Side-chain changes in a minibinder against a Bacteroidia nucleotidyltransferase domain protein

The target was a nucleotidyltransferase domain-containing protein from Bacteroidia, possibly a single domain of the full protein. Its binding site lay mainly along a helix and nearby loops, where hydrophobic side chains sat among acidic ones.

Target sequence: MTKRENILSLVKNRIKEIDPDSRILLFGSRARGESHPDSDWDFLILSNRTVDRDFQNRIYDTLFEAELETDEVLTGVVQNLTIWDDLKMTSFYQNVLQEGIEC

The starting design was a helical minibinder of 76 residues: SLELFLFVKGKIAEAIEIGENPSKRKLFNIRKRLYAEVKEKLPNYSDKEVIPIFGAHWKQGLEEVLAEKAAEAAAQ

The two are predicted to dock like this:
């Protein structure tokens, strides 16, 4: 498997251990094909759960574990699905719609 | 503990220059090194136990250091 495939699979599997119903999308330069070897990996994590501090911290801690294993910078944006629907007019939503790759 | 927090914050402060806006890669490298040092202080604890404790101290410590470094830059 490629480095890309390994990273995406690892992140997906680790996030799904916390929230099996989550959707994980890659966005940013890695999704656009404009990345450098040192570029970070930007993930949007969409969840049916209330996105409270404890849930966010579990996601962030899991990403840090994956960062240590891969030596890559893995950044997560955690958002509730219902709230995400309300954000469709934002530039961030539109960018993810255009470039996002569901993992 | 307060002792561990002050260690974490102090190491972050040593690594970031006054007025710097550090890259995500630089912050990750600092965080990775600092995590290894914290694990050495807590040898009888697993990663599952240490990461949440370290994560909380890192988050607060980094926020404080960046605010302090920005204030120092503005005073110059």
């Amino acid at each position: 498997m490629t480095k890309r495939e390994n990273i995406l699979s690892l992140v997906k599997n680790r996030i799904k251990e916390i929230d099996p119903d989550s959707r994980i999308l890659l966005f940013g330069s890695r999704a656009r094909g404009e990345s450098h070897p040192d570029s970070d990996w930007d993930f949007l994590i969409l969840s049916n759960r209330t996105v409270d501090r404890d849930f966010q911290n579990r996601i962030y801690d899991t990403l840090f574990e994956a960062e240590l294993e891969t030596d890559e910078v893995l950044t997560g944006v955690v958002q509730n699905l219902t709230i995400w629907d309300d954000l469709k007019m934002t530039s961030f939503y539109q960018n993810v719609l255009q470039e996002g790759i569901e993992c | 503990s307060l002792e561990l927090f002050l260690f974490v914050k102090g190491k972050i402060a040593e690594a970031i220059e006054i007025g710097e806006n550090p890259s995500k890669r630089k912050l990750f490298n600092i965080r990775k090194r600092l995590y290894a040092e914290v694990k050495e202080k807590l040898p009888n604890y697993s990663d599952k136990e240490v990461i949440p404790i370290f994560g909380a101290h890192w988050k607060q410590g980094l926020e404080e250091v960046l605010a302090e470094k920005a204030a120092e830059a503005a005073a110059q």

However plausible they seem, all structures and binding effects described here were computed, not measured.

At the start, the binder's second helix lay against the target's Phe64, Leu68 and Val73 and brought basic side chains up to its acidic loops. The third helix met the target's Asp61, Phe64 and Glu65. Each mutant was made from the best design so far, called the current lead, and compared with it.

Relative to the starting design, Arg25→Tyr was predicted to bind worse. Arg25, in the binder's second helix, had donated a hydrogen bond to the backbone of the target's Asp71 and rested against its Val73. Tyrosine could not be placed reliably, but a rigid ring would plausibly struggle to reach the backbone as the long, flexible arginine had.

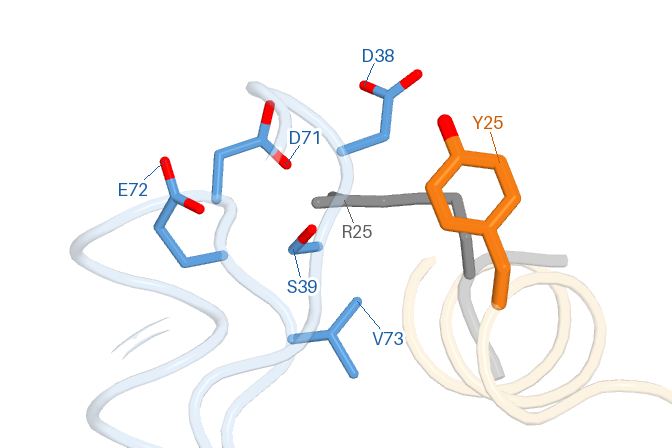
Arg25→Tyr, with the old side chain in gray, the new one in orange, and target residues including Asp71 and Val73 in blue. In every panel, a dashed line is a polar contact in that particular model; the text goes by what most predictions agree on, which may be fewer bonds.

When Arg25→Gln was introduced instead, the modelled complex was also weaker, and its geometry was uncertain. Glutamine can donate hydrogen bonds, but it is shorter than arginine and neutral. Together, these mutants suggested that reach and positive charge mattered beside this acidic target loop, and Arg25 stayed.

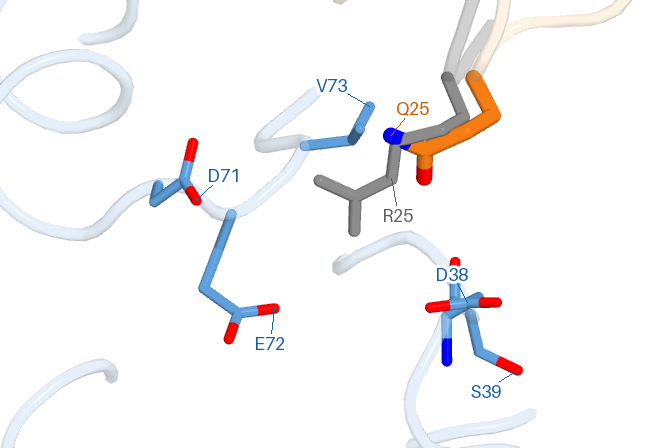
Arg25→Gln near the target's Asp38, Asp71, Glu72 and Val73.

Lys32→Arg with Trp58→Tyr impaired predicted binding. In the second helix, Lys32 had formed a salt bridge with the target's Asp71 while leaning on its Leu68. Arginine kept the bridge but lost the hydrophobic contact. Position 58, in the third helix, had no lasting contact with either side chain. Elsewhere, the binder's Arg25 and Phe28 gained contacts with the target's Asp38 and Glu72, respectively, and its Arg31 paired with the target's Glu67. Lost packing or a disturbance within the binder may have outweighed those gains, and neither change was kept.

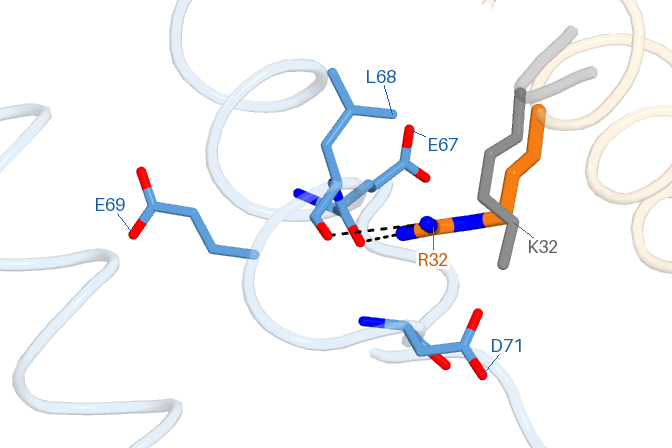
Lys32→Arg beside the target's Glu67, Leu68 and Asp71.

With Lys59→Arg present, the binder's hold was predicted to tighten greatly. Lys59, in the third helix, had sat close to the target's Arg53, another positive charge. Arginine instead formed a salt bridge with the target's Asp61 and both touched and hydrogen-bonded to its Asn57. The charge was unchanged, so the gain probably came from arginine's longer reach and its broad guanidinium group, which can serve several partners at once. This mutant became the current lead.

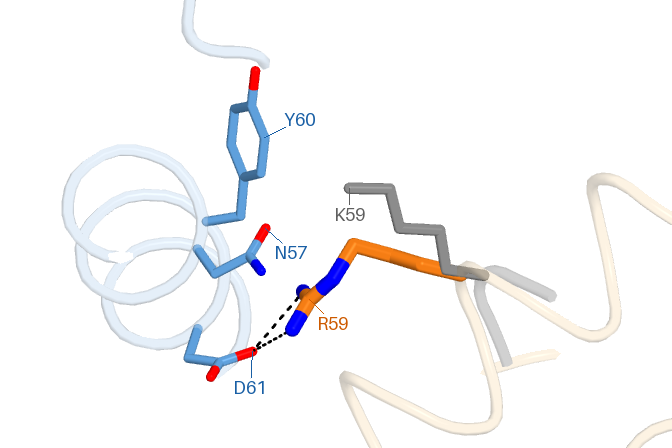
Lys59→Arg with the target's Asn57, Tyr60 and Asp61.

Arg31→Lys with Tyr35→Asp, both in the second helix, was a predicted improvement. Both positions still touched the target's Phe64, although position 35 gave up the target's Leu68, and the binder's Phe28 now reached Phe64 as well. Smaller side chains may have let the helix settle more closely around that ring, though neither change could be credited alone. Both were carried forward.

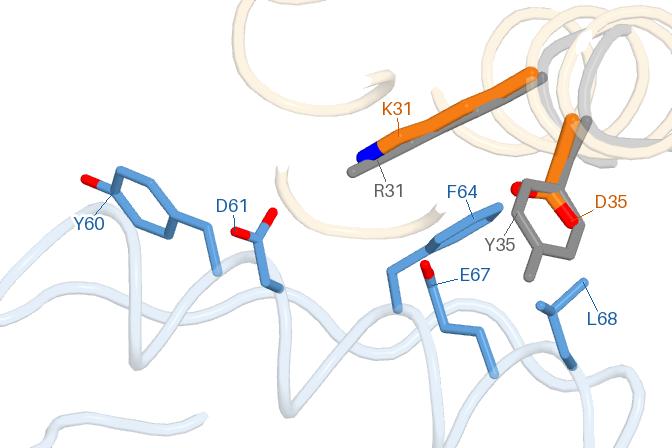
Arg31→Lys and Tyr35→Asp around the target's Phe64, Glu67 and Leu68.

Compared with the current lead, the mutant carrying Lys24→Tyr and Arg59→Gln was expected to bind far worse. Lys24, in the second helix, had by then been resting against the target's Asp40 without its initial salt bridges, while Arg59 had engaged the target's Asn57 and Asp61. No dependable arrangement emerged for the mutant. Both changes removed positive charge next to an aspartate, and glutamine could not have kept the salt bridge at position 59, which was a likely part of the cost.

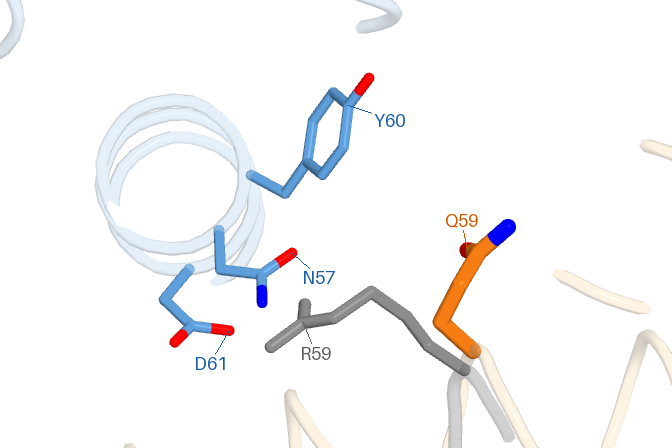
Arg59→Gln, laid onto the earlier design's pose, near the target's Asn57, Tyr60 and Asp61.

When Arg25→Gly and Phe54→His were introduced, the computed complex was much weaker, and its contacts could not be trusted. Glycine removed the side chain that had reached the target's Asp71 and Val73, and it also tends to destabilize helices. Histidine put a more polar ring in the third helix where Phe54 had met the target's Phe64. Either change could have contributed.

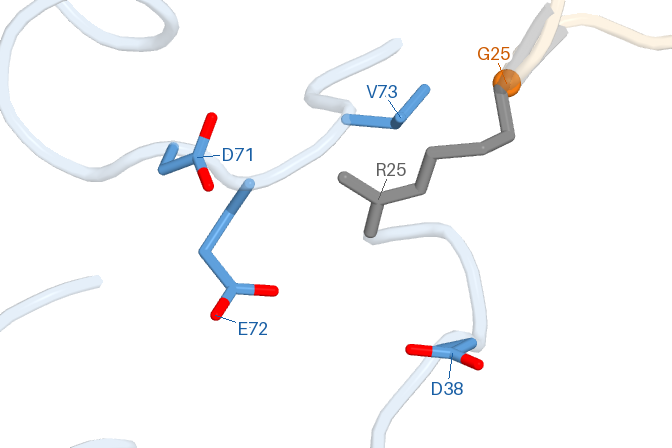
Arg25→Gly, overlaid on the earlier design's pose, with the target's Asp71, Glu72 and Val73.

Lys31→Leu with Phe54→Met sharply impaired modelled binding. Both original residues had lain against the target's Phe64, and where their replacements sat was unclear. Leucine and methionine are ordinarily reasonable partners for an aromatic ring, so the contacts did not explain the loss. The current lead was retained.

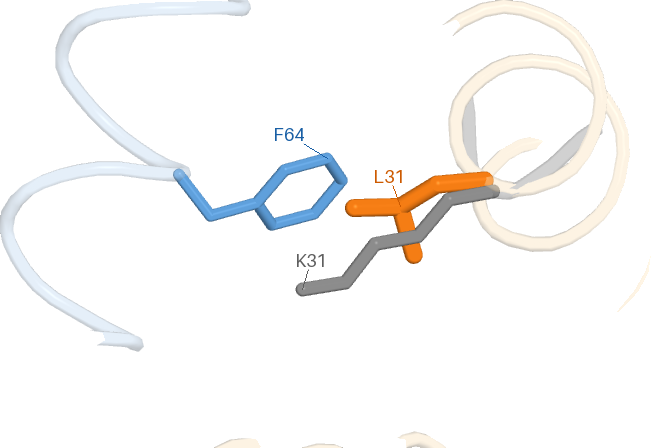
Lys31→Leu, superimposed on the earlier design's pose, beside the target's Phe64.

With Lys31→Val and Asp35→Arg in place, the binder's grip was expected to loosen greatly. These changes again replaced neighbors of the target's Phe64, and the mutant had no well-defined placement. Valine is short, branched near the backbone and poorly suited to helices, while arginine restored bulk at position 35. Either might have spoiled the fit, and both were dropped.

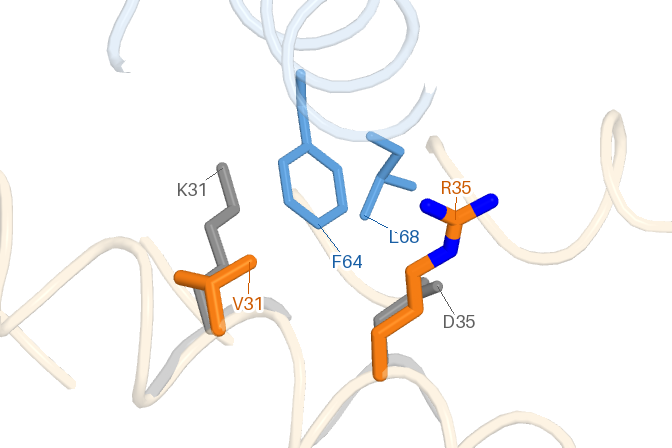
Lys31→Val and Asp35→Arg, laid onto the earlier design's pose, near the target's Phe64 and Leu68.

Tyr45→Lys with Phe54→Leu was computed to be an improvement. Position 45, in a binder loop, made no persistent contact with the target before or after. Leu54 preserved the contact with the target's Phe64, so an aromatic ring was not required there. Leucine may have fitted more comfortably, or the added lysine may have favored the acidic site from a distance, but the contacts did not settle the matter. The mutant became the current lead with both changes.

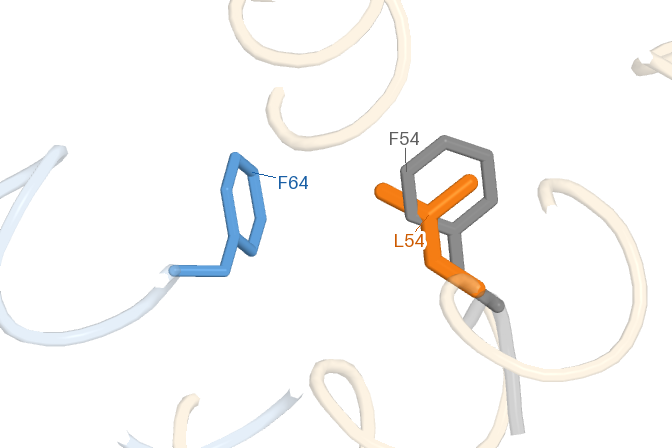
Phe54→Leu next to the target's Phe64.

Relative to that lead, Phe28→Lys with Ile51→Gln was predicted to bind far worse. Phe28, in the second helix, had spanned the target's Phe64, Glu67, Asp71 and Val73. Ile51, in the third, had by this stage been lying against the target's Asp61 and Phe64. The new contacts were uncertain, but polar replacements probably stripped hydrophobic cover from the middle of the interface, even though lysine offered a charge complementary to the nearby acids.

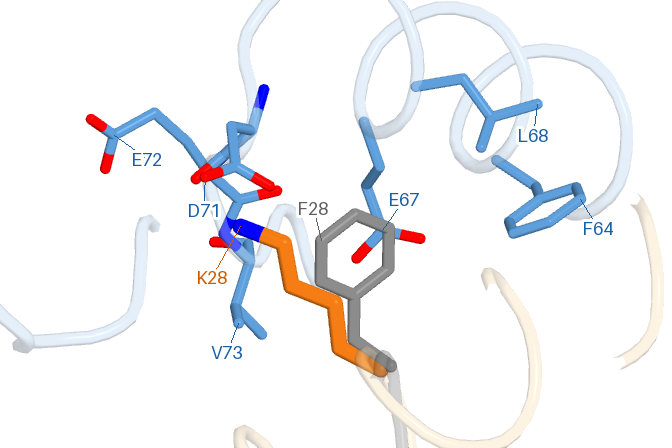
Phe28→Lys, overlaid on the earlier design's pose, among the target's Phe64, Glu67, Asp71 and Val73.

When Phe28→Lys was paired with Arg59→Lys, the predicted complex was again much weaker, with no reliable structure. Besides losing the broad packing of Phe28, this mutant gave up the arginine that had engaged the target's Asn57 and Asp61. Lysine had already fared much worse than arginine at position 59, so the share due to position 28 remained unknown.

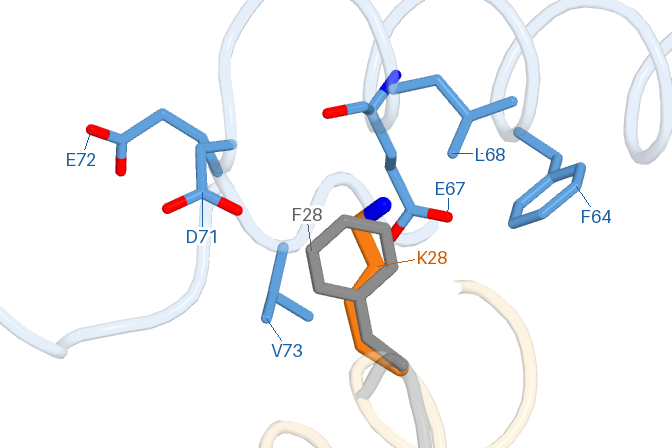
Phe28→Lys, set on the earlier design's pose, with target residues including Phe64, Leu68 and Val73.

Lys31→Trp with Asp35→Tyr severely impaired computed binding. Trp31 still touched the target's Phe64, whereas Tyr35 met its Leu68 instead. The effects spread along the binder: Phe28 and Ile51 both lost the target's Phe64 and Lys32 lost its Leu68, although the binder's Trp58 gained a contact with Phe64. The large rings appeared to have displaced neighbors that already fitted well, and the current lead stood.

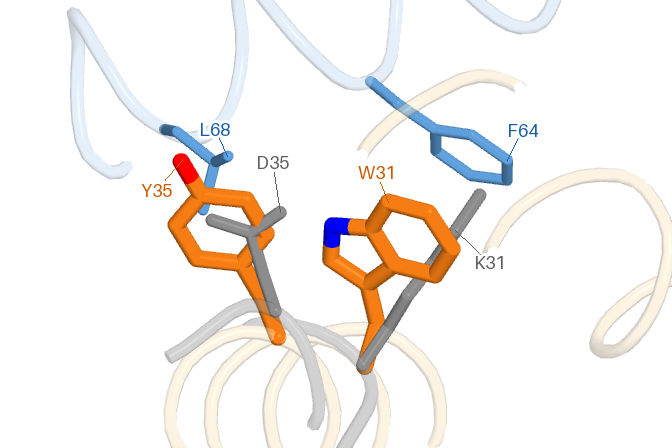
Lys31→Trp and Asp35→Tyr beside the target's Phe64 and Leu68.

With Lys48→Tyr as the only change, the binder's hold was predicted to loosen greatly. Lys48, in the third helix, had formed a salt bridge with the target's Glu65. The position of the tyrosine was unresolved, but a neutral side chain could not have supplied that pairing. Loss of the charge, perhaps compounded by the ring's bulk, was the likely cause.

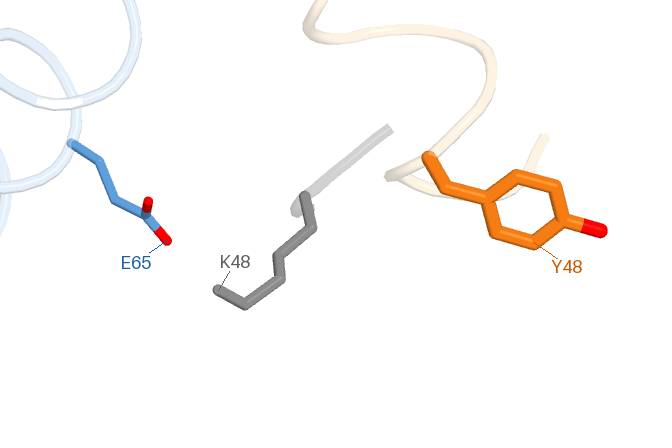
Lys48→Tyr, laid onto the earlier design's pose, near the target's Glu65.

Glu17→Ser with Ala36→Glu was predicted to be roughly a wash. Neither position 17, in a binder loop, nor position 36, in the second helix, engaged the target consistently before or after. The pair moved a negative charge between noncontacting positions and left the net charge alone, which may explain the lack of effect. Neither change was adopted.

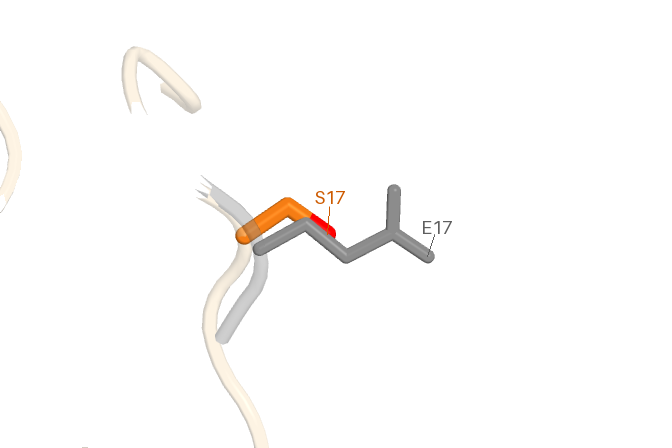
Glu17→Ser, with no target residue near enough to be drawn.

Against the current lead, Asp35→Asn with Ile51→Thr was expected to bind about the same. Asn35, similar in size to aspartate, stayed against the target's Phe64. Thr51 kept the target's Asp61 but exchanged its Phe64 for contact and a hydrogen bond with its Glu65, while the binder's Phe28 gained the target's Leu68. The new interactions may have offset the lost packing, and the current lead was unchanged.

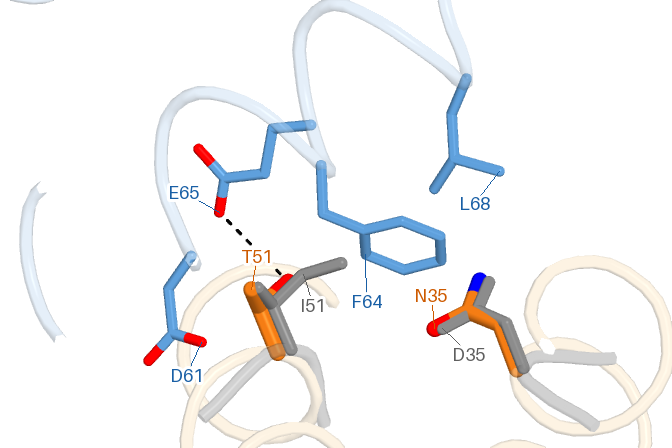
Asp35→Asn and Ile51→Thr with the target's Asp61, Phe64, Glu65 and Leu68.

The best design overall carried Arg31→Lys, Tyr35→Asp, Tyr45→Lys, Phe54→Leu and Lys59→Arg. It was predicted to bind far better than the starting design, and its interface was modelled with confidence.

Final sequence: SLELFLFVKGKIAEAIEIGENPSKRKLFNIKKRLDAEVKEKLPNKSDKEVIPILGAHWRQGLEEVLAEKAAEAAAQ

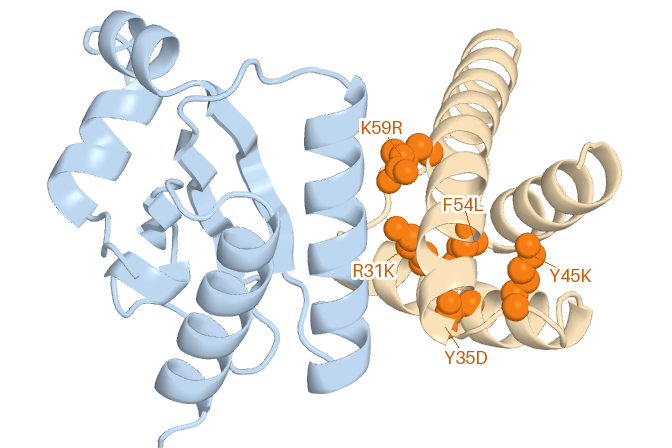
The whole final complex, with the target in pale blue, the binder in pale orange, and side chains that differ from the start as orange spheres.

For this target, the predictions favored a close but uncrowded fit around its Phe64. On the binder, that meant phenylalanine at position 28, leucine at 54, a slender lysine at 31 and a small residue such as aspartate at 35. Isoleucine at 51 completed the patch, although threonine there was tolerated alongside asparagine at 35. Because these positions were changed in pairs, their individual preferences remained tentative.

Around that center, the predictions favored long, basic binder side chains with specific partners: Arg59 for the target's Asn57 and Asp61, Lys48 for its Glu65, and Arg25 for the backbone of its Asp71. Single changes supported each of these choices. The binder also kept Lys24 by the target's Asp40 and Lys32 by its Leu68 and Asp71. The predictions argued against neutralizing the basic anchors, putting large rings at 31 and 35 together, making both 28 and 51 polar, or treating lysine and arginine as interchangeable.